Designing a nanobody against an archaeal ribonuclease P protein

The target is ribonuclease P protein component 2 from an unclassified member of Candidatus Nanohaloarchaea, or possibly one domain of that protein. Ribonuclease P trims the 5′ ends of precursor tRNAs. The binder is a 113-residue nanobody.

Target sequence: MKPLPPSIREKKRYLKFKVHAERDVEFGEIADAIWNSSLNYLGSKKTGEANHWLIKNQFDKDRQTGIIKVERSLLDDFRSSIALIDEIGDKNGFIEIQRVSGSIKKLKNDS

Starting nanobody: EVQLVESGGGVVQPGGSLRLSCVASRISISGDIMAWYRQTPGNQRDWLATILASGSTVYADSVKGRFTVSRDNAKNTVYLQMNSLRPEDTALYYCRDNAYDYWGQGTLVTVSS

The two are predicted to dock like this:
């Protein structure tokens, strides 16, 4: 039996994001905002199932962009929790999801 | 080269306590989000606890009030204090560095009467 294409059978998704805030924010501030929003809007069970990871070596502090890995089955719920963020590091700010892919390589090539 | 090494697992009776350690080498975990997971045969890894970059801690409902995650940056180590252990806590326990998607080999915890 031929396996499904990688993009369909991949259990992970990667989200390319950009932070829009009153000042440049640090990696930890973004990471905490994402975790707290996920817990607040999805609860512990879905947050655990989403298994999201903010990838440190993909964070560009000058551009305020980065990549998050998340379980495919929780992608839509997780995106909703991101969309509700309106403060980062105690400043007004939000996170724009620019692109979603099953391949992190496709996202690394975006500038 | 980069390693996360879990330790502190063992056999304990219900109601007992264990403290797991996760020592990182060749990377600094300071400022990283670190998390603990566990896995039983035939199942996905379950998220248990996370220590955030800020130092704040968050827990899955199944372990809240019984487990405590903490970090010692000077020792490059994350801990999981497990109290009031139950037979359903029997599993292979893993730590994960969120920044690098690294996992250790795990440490086995067995809770049996």
């Amino acid at each position: 039996m031929k396996p499904l294409p990688p993009s369909i059978r991949e259990k992970k998704r990667y989200l390319k994001f950009k932070v829009h805030a009153e000042r440049d924010v640090e990696f930890g501030e973004i990471a905490d905002a994402i975790w707290n929003s996920s817990l607040n809007y999805l609860g512990s069970k879905k947050t655990g199932e989403a298994n999201h990871w903010l990838i440190k070596n993909q964070f560009d502090k000058d551009r305020q962009t980065g990549i998050i890995k998340v379980e495919r089955s929780l992608l839509d719920d997780f995106r909703s929790s991101i969309a509700l963020i309106d403060e980062i590091g105690d400043k007004n700010g939000f996170i724009e999801i620019q692109r979603v892919s099953g391949s992190i390589k496709k996202l690394k090539n975006d500038s | 080269e980069v390693q996360l090494v879990e330790s502190g697992g063992g056999v304990v009776q219900p109601g007992g306590s264990l403290r797991l350690s996760c020592v990182a080498s060749r990377i600094s975990i300071s400022g990283d989000i670190m998390a603990w997971y566990r896995q039983t045969p035939g199942n996905q890894r379950d998220w248990l606890a996370t220590i955030l970059a800020s130092g704040s801690t968050v827990y899955a409902d199944s372990v809240k009030g019984r487990f405590t995650v903490s970090r010692d940056n000077a020792k490059n180590t994350v801990y999981l204090q497990m109290n009031s252990l139950r037979p359903e806590d029997t599993a292979l326990y893993y730590c994960r560095d969120n920044a690098y998607d690294y996992w250790g080999q795990g440490t086995l915890v067995t809770v049996s009467s």

The site combines a helical surface, including target Asp32, Trp35 and Leu39, with a loop running from Asn51 to Ile55 and the adjacent Lys56. Residues are numbered sequentially along each chain, not by an antibody scheme. All structures and effects on binding here are computed, not measured. Each mutant is made from the best design so far, called the parent, and compared with it.

1. For the binder carrying Leu52Ile/Ser54Gly, predicted association with the target is strongly disfavored relative to the parent. In the parent's CDR2, Leu52 lies against target Asp32 and Trp35, while Ser54 hydrogen-bonds to that aspartate through its backbone and side chain. The mutant has no reliable bound structure. Isoleucine branches closer to the backbone and glycine removes a hydroxyl, so either could be responsible.

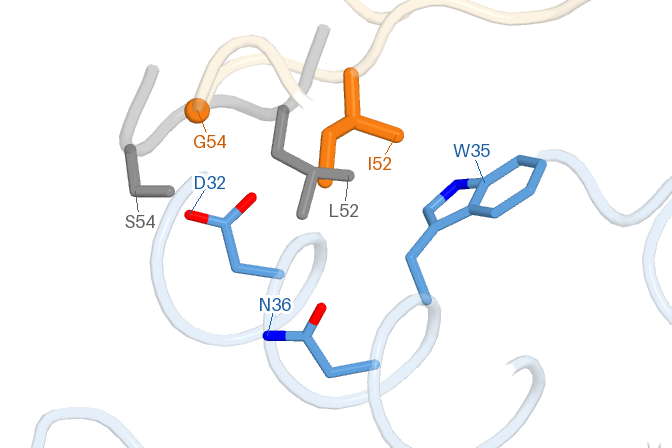
Leu52Ile/Ser54Gly beside target Asp32, Trp35 and Asn36, with old side chains gray, new ones orange and target residues blue. Throughout, dashed lines are the polar contacts of just the one model drawn; only those that persist from model to model count as bonds in the text.

2. The Ser30Glu mutation is predicted to leave affinity about where it was. This CDR1 position only grazes target Lys56, whether it holds serine or glutamate. A negative charge near a lysine looks attractive, but no salt bridge forms, and the parent stays.

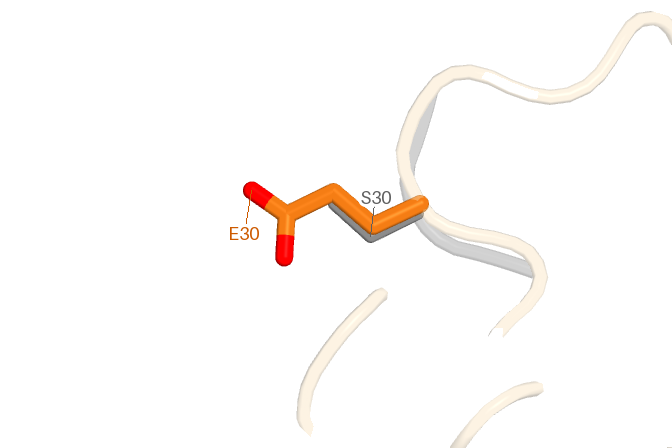
Ser30Glu, with no target residue near enough to draw.

3. Computationally, the binder carrying Thr50Ile/Asp101His binds far less favorably than the parent. Thr50 in CDR2 rests on target Trp35, and Asp101 in CDR3 forms a salt bridge with target Lys69. The mutations add bulk at the first position and remove negative charge at the second. With no convincing complex to inspect, their effects cannot be separated.

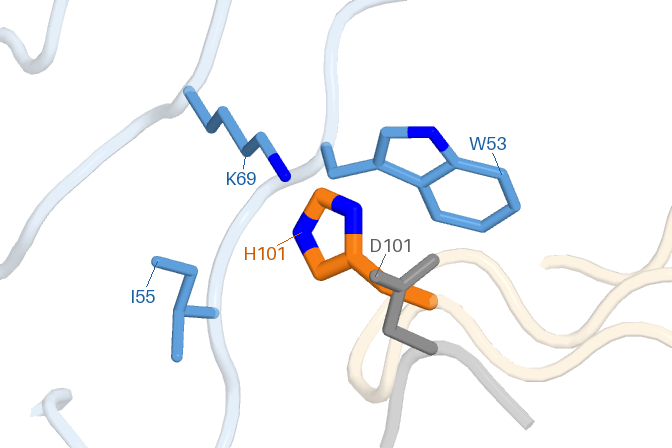
Asp101His with target Trp53, Ile55 and Lys69.

4. The binder bearing Ile33Ser is predicted to outperform the parent by a wide margin. In CDR1, isoleucine packs against target Ala31 and Trp35, whereas serine only brushes those residues and target Asp32. The salt bridge from binder Asp101 to target Lys69 also disappears. Fewer contacts do not explain a gain, but isoleucine may be too bulky to let the surrounding loops settle. This mutant becomes the parent.

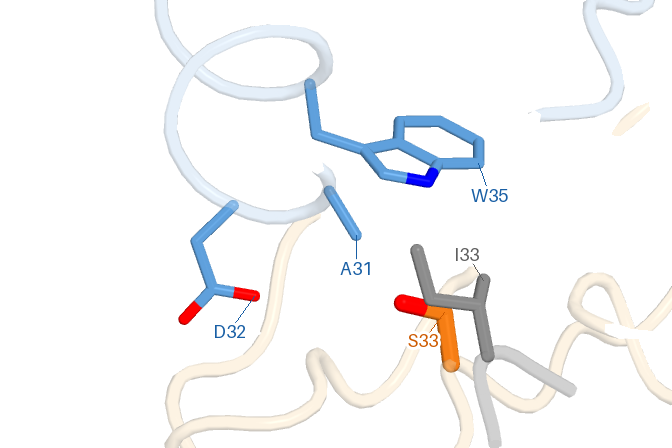
Ile33Ser facing target Ala31, Asp32 and Trp35.

5. The predicted effect of Tyr59Met is much weaker binding. Tyr59 in CDR2 lightly touches target Ser44, and methionine makes no lasting contact. Elsewhere, binder Asp61 loses its hydrogen bonding to target Ser44, and binder Asn98 lets go of the target His52 backbone, although Asp101 regains its bridge to target Lys69. The tyrosine may help by positioning its neighbors.

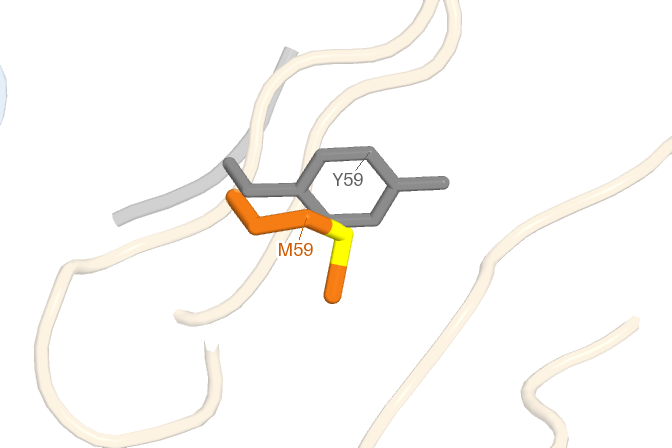
Tyr59Met, with no target residue within drawing range.

6. With Arg96Asn/Asn98Trp, modelled association is heavily disfavored relative to the parent. In CDR3, Arg96 hydrogen-bonds to target Asn51 and the His52 backbone, while its replacement only packs on target Trp53. Trp98 keeps Asn98's bond to the His52 backbone and spreads across target Ala31, Trp35 and residues 52 to 54. However, backbone-mediated bonds from binder positions 98 and 99 to target Trp53 vanish, as does Asp61's hold on target Ser44. Extra packing and a restored Lys69 salt bridge apparently cannot compensate.

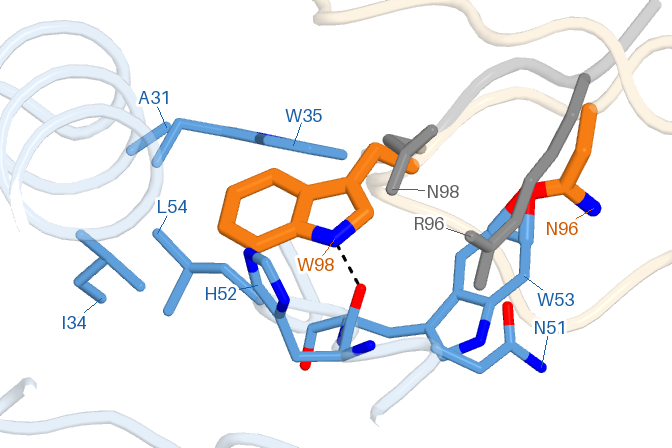
Arg96Asn/Asn98Trp among target Ala31, Trp35, Asn51, His52, Trp53 and Leu54.

7. The Arg96Leu mutation severely compromises predicted affinity. Leucine touches target Trp53 but cannot supply arginine's hydrogen bonds to target Asn51 and His52. The binder shifts, gaining contacts with target Pro5 and Lys69, while its residues 98 and 99 lose their backbone hydrogen bonding to target Trp53 and its Tyr100 leaves target Lys56. This single change suggests that arginine's long, polar side chain holds CDR3 in register with the target loop.

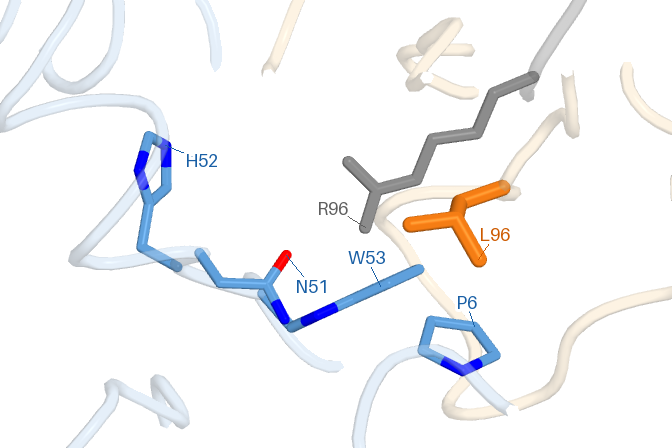
Arg96Leu near target Pro6, Asn51, His52 and Trp53.

8. Computationally, the binder carrying Ser54Leu binds more favorably than the parent. Leucine gives up serine's side-chain hydrogen bond to target Asp32, keeps the backbone one, and packs against target Gly28, Glu29 and Asp32. Binder Trp47 loses contact with target Gly48. Covering more of the helix plausibly outweighs the loss of the hydroxyl, and Leu54 joins Ser33 in the new parent.

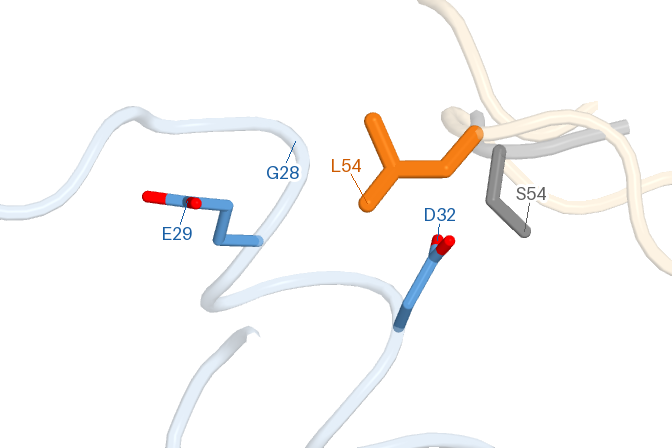
Ser54Leu alongside target Gly28, Glu29 and Asp32.

9. The binder bearing Ala99Tyr/Asp101Met is expected to underperform the parent badly. Ala99 nestles against target Phe27 and Lys56, with its backbone bonded to target Trp53 and Lys56, and Asp101 rests on Trp53. The mutant docks differently, placing Tyr99 at target Asp76 and Arg79, and Met101 at target Ile97, Arg99 and Val100. The original fit may have no room for one or both larger side chains.

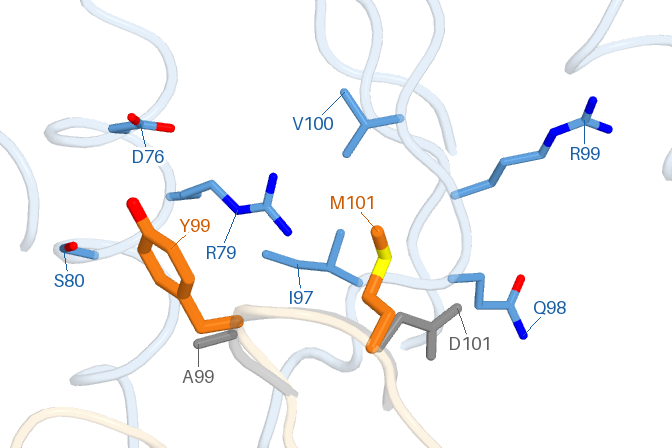
Ala99Tyr/Asp101Met in an overlay of the two binders, with target Asp76, Arg79, Ile97, Arg99 and Val100.

10. The expected effect of Ser33Val/Thr50Ala is stronger binding. Valine packs on target Trp35, which serine only brushes, while alanine gives up threonine's contact with the same ring. Binder Leu54 also loses touch with target Gly28, and the Asp61 backbone with target Ser44. Valine may offer useful hydrophobic contact without isoleucine's bulk, or alanine may make room, so neither gets sole credit. Both mutations are carried forward.

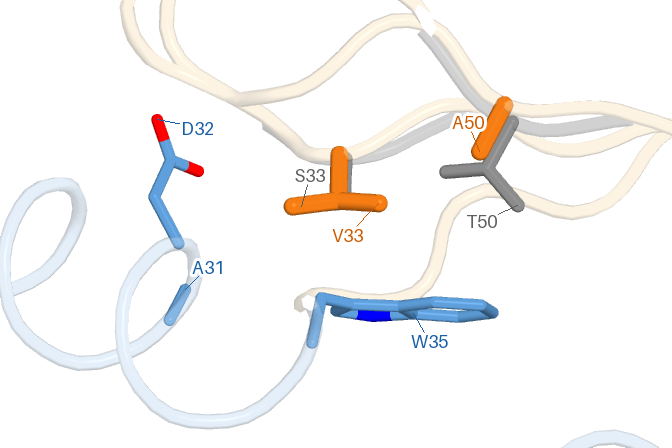
Ser33Val/Thr50Ala with target Ala31, Asp32 and Trp35.

11. For the binder carrying Asp32Glu/Leu52Val, predicted association is far less favorable than for the parent. The binder's own Asp32, in CDR1, forms a salt bridge with target Lys56, and glutamate keeps the charge but extends its reach. Valine shortens the side chain lying on target Asp32 and Trp35. No dependable binding arrangement emerges, and either change could spoil the fit.

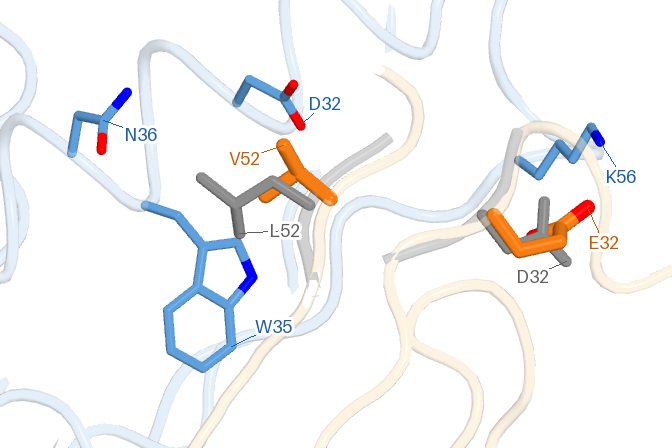
Asp32Glu/Leu52Val overlaid on the parent, with target Asp32, Trp35, Asn36 and Lys56.

12. The Asp101Glu mutation lowers predicted affinity. Like aspartate, glutamate packs on target Trp53, and it also reaches target Lys69 to form a salt bridge. Binder Val33 gains contact with target Ala31, and binder Asn98 gains a backbone bond to target Leu54. These additions do not account for the decline, though they are a reminder that a new salt bridge is no guarantee of improvement.

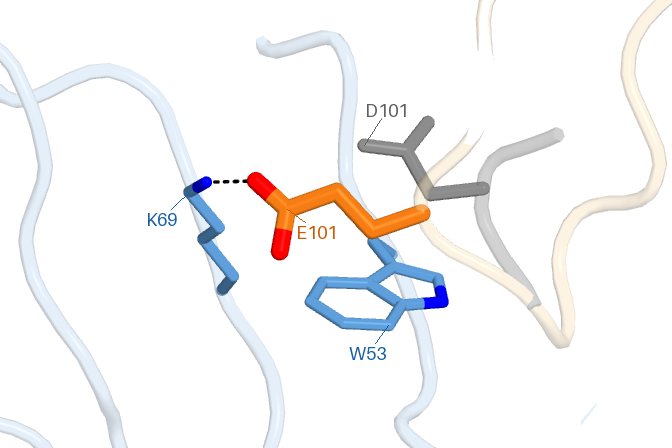
Asp101Glu next to target Trp53 and Lys69.

13. Computationally, the binder carrying Asp101Leu binds much less favorably than the parent. A hydrophobic side chain might seem a natural partner for target Trp53, where aspartate rests, yet the mutant finds no credible placement on the target. Together with the glutamate result, this suggests that both short length and negative charge matter here, perhaps for the shape of CDR3.

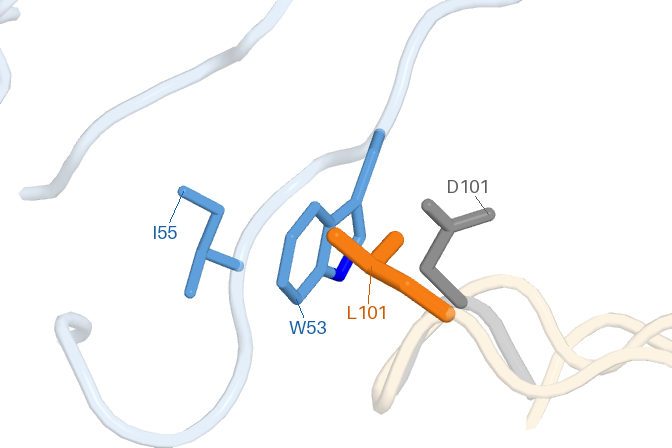
Asp101Leu overlaid on the parent, with target Trp53 and Ile55.

14. The binder bearing Asp32Asn/Leu52Val is predicted to fall far short of the parent. Neutral Asn32 cannot keep the salt bridge to target Lys56 and has no persistent target contact. The binder sits differently, with Val52 against target Asp86 and Phe94 instead of Asp32 and Trp35. Since mutant 11 also contains Leu52Val, the valine could explain both results, and the value of the charge remains uncertain.

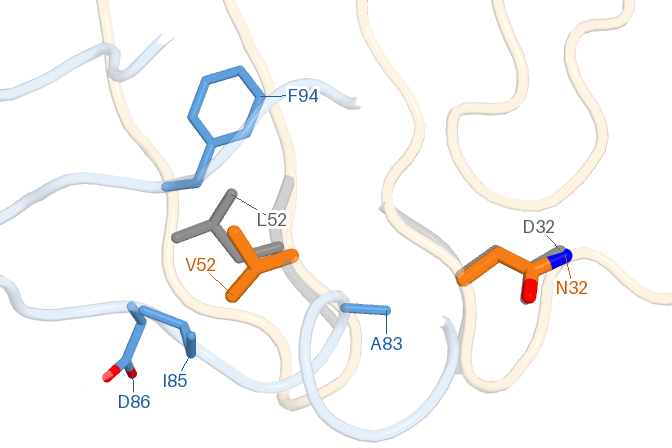
Asp32Asn/Leu52Val in an overlay of the two binders, with target Ala83, Ile85, Asp86 and Phe94.

15. The predicted effect of Asp32Trp/Arg96Tyr is a steep drop in binding. Large aromatic rings replace the aspartate paired with target Lys56 and the arginine bonded to target Asn51 and His52, and the complex cannot be modelled with confidence. This fits the earlier signs that Arg96 is important, although the tryptophan may contribute too.

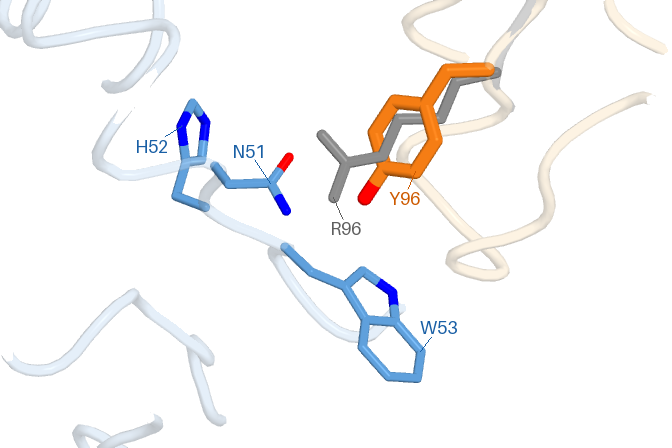
Arg96Tyr overlaid on the parent, with target Asn51, His52 and Trp53.

16. With Leu52Ile, computed association is strongly disfavored relative to the parent. Leucine's contact with target Asp32 and Trp35 gives way to no well-defined complex, even though the two side chains are isomers. Isoleucine and valine both branch at the beta carbon, which may suit this spot poorly. That would also be enough to explain mutants 1, 11 and 14.

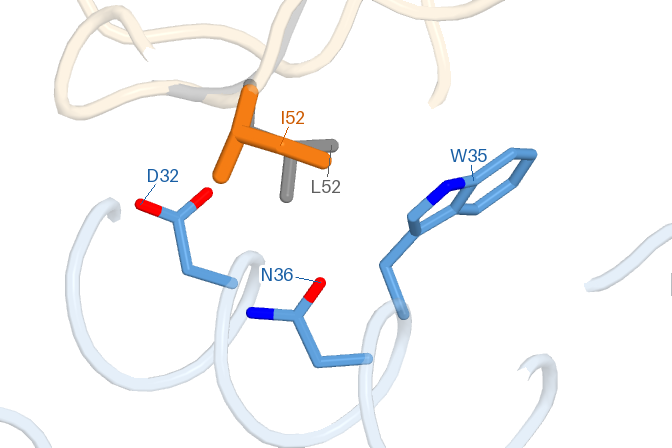
Leu52Ile beside target Asp32, Trp35 and Asn36.

17. The Leu54Ser/Asn98Gln pair is predicted to spare affinity. Serine restores the side-chain hydrogen bond to target Asp32. Gln98 keeps asparagine's contacts with target Trp35 and the His52 backbone, and adds hydrogen bonds to target Trp35, His52 and Trp53. Binder Asp61 also regains its backbone bond to target Ser44. The mutations may offset each other or both be neutral in this parent, which is retained.

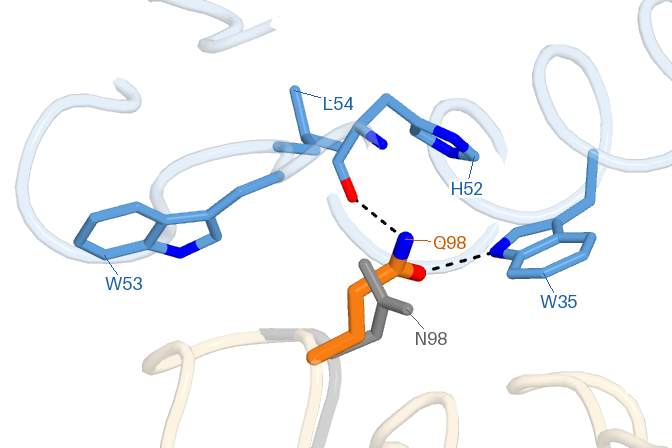
Asn98Gln among target Trp35, His52, Trp53 and Leu54.

18. Computationally, the binder carrying Ala99Pro binds comparably to the parent. Proline retains the packing on target Phe27 and Lys56 and the backbone bonds to target Trp53 and Lys56. Binder Asn98 trades packing on target Trp35 for a backbone bond to Trp53, and Asp61 reconnects with target Ser44. The loop seems to accommodate a compact ring without benefiting, so alanine stays.

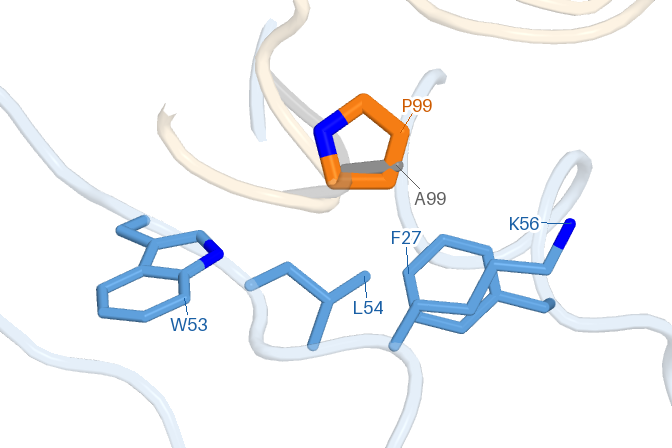
Ala99Pro with target Phe27, Trp53, Leu54 and Lys56.

The best design overall is mutant 10, which differs from the start by Ile33Val/Thr50Ala/Ser54Leu. It is predicted to bind far better than the starting nanobody, with a confidently modelled interface.

Final sequence: EVQLVESGGGVVQPGGSLRLSCVASRISISGDVMAWYRQTPGNQRDWLAAILALGSTVYADSVKGRFTVSRDNAKNTVYLQMNSLRPEDTALYYCRDNAYDYWGQGTLVTVSS

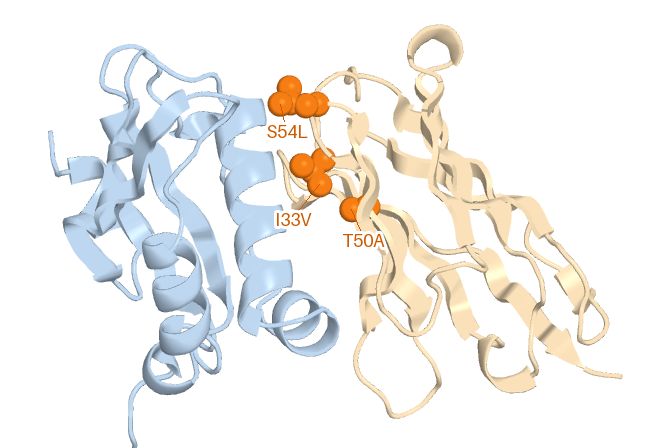
The final complex, with the target pale blue, the binder pale orange and side chains that differ from the start as orange spheres.

On the target helix, the predictions favor closely fitted hydrophobic side chains. Binder Val33, Trp47 and Leu52 surround target Trp35, while Trp47 and Val58 cover target Leu39. Position 52 favors leucine over beta-branched residues. Position 33 does better with something smaller than isoleucine, and best as valine alongside Ala50. The binder backbone at 53 and 54 bonds to target Asp32, with leucine favored at 54, though serine does as well when paired with Gln98.

Along the target loop, the predictions favor polar and compact residues: arginine at binder position 96 to engage target Asn51 and His52, an amide at 98, alanine or proline at 99, and aspartate at 101 against target Trp53. Target Lys56 meets binder Ala99, Tyr100 and Asp32, the last worth keeping although it is never changed alone. The predictions argue against replacing binder Arg96 or Tyr59, crowding CDR3 with large hydrophobic side chains, or lengthening residue 101 to reach target Lys69.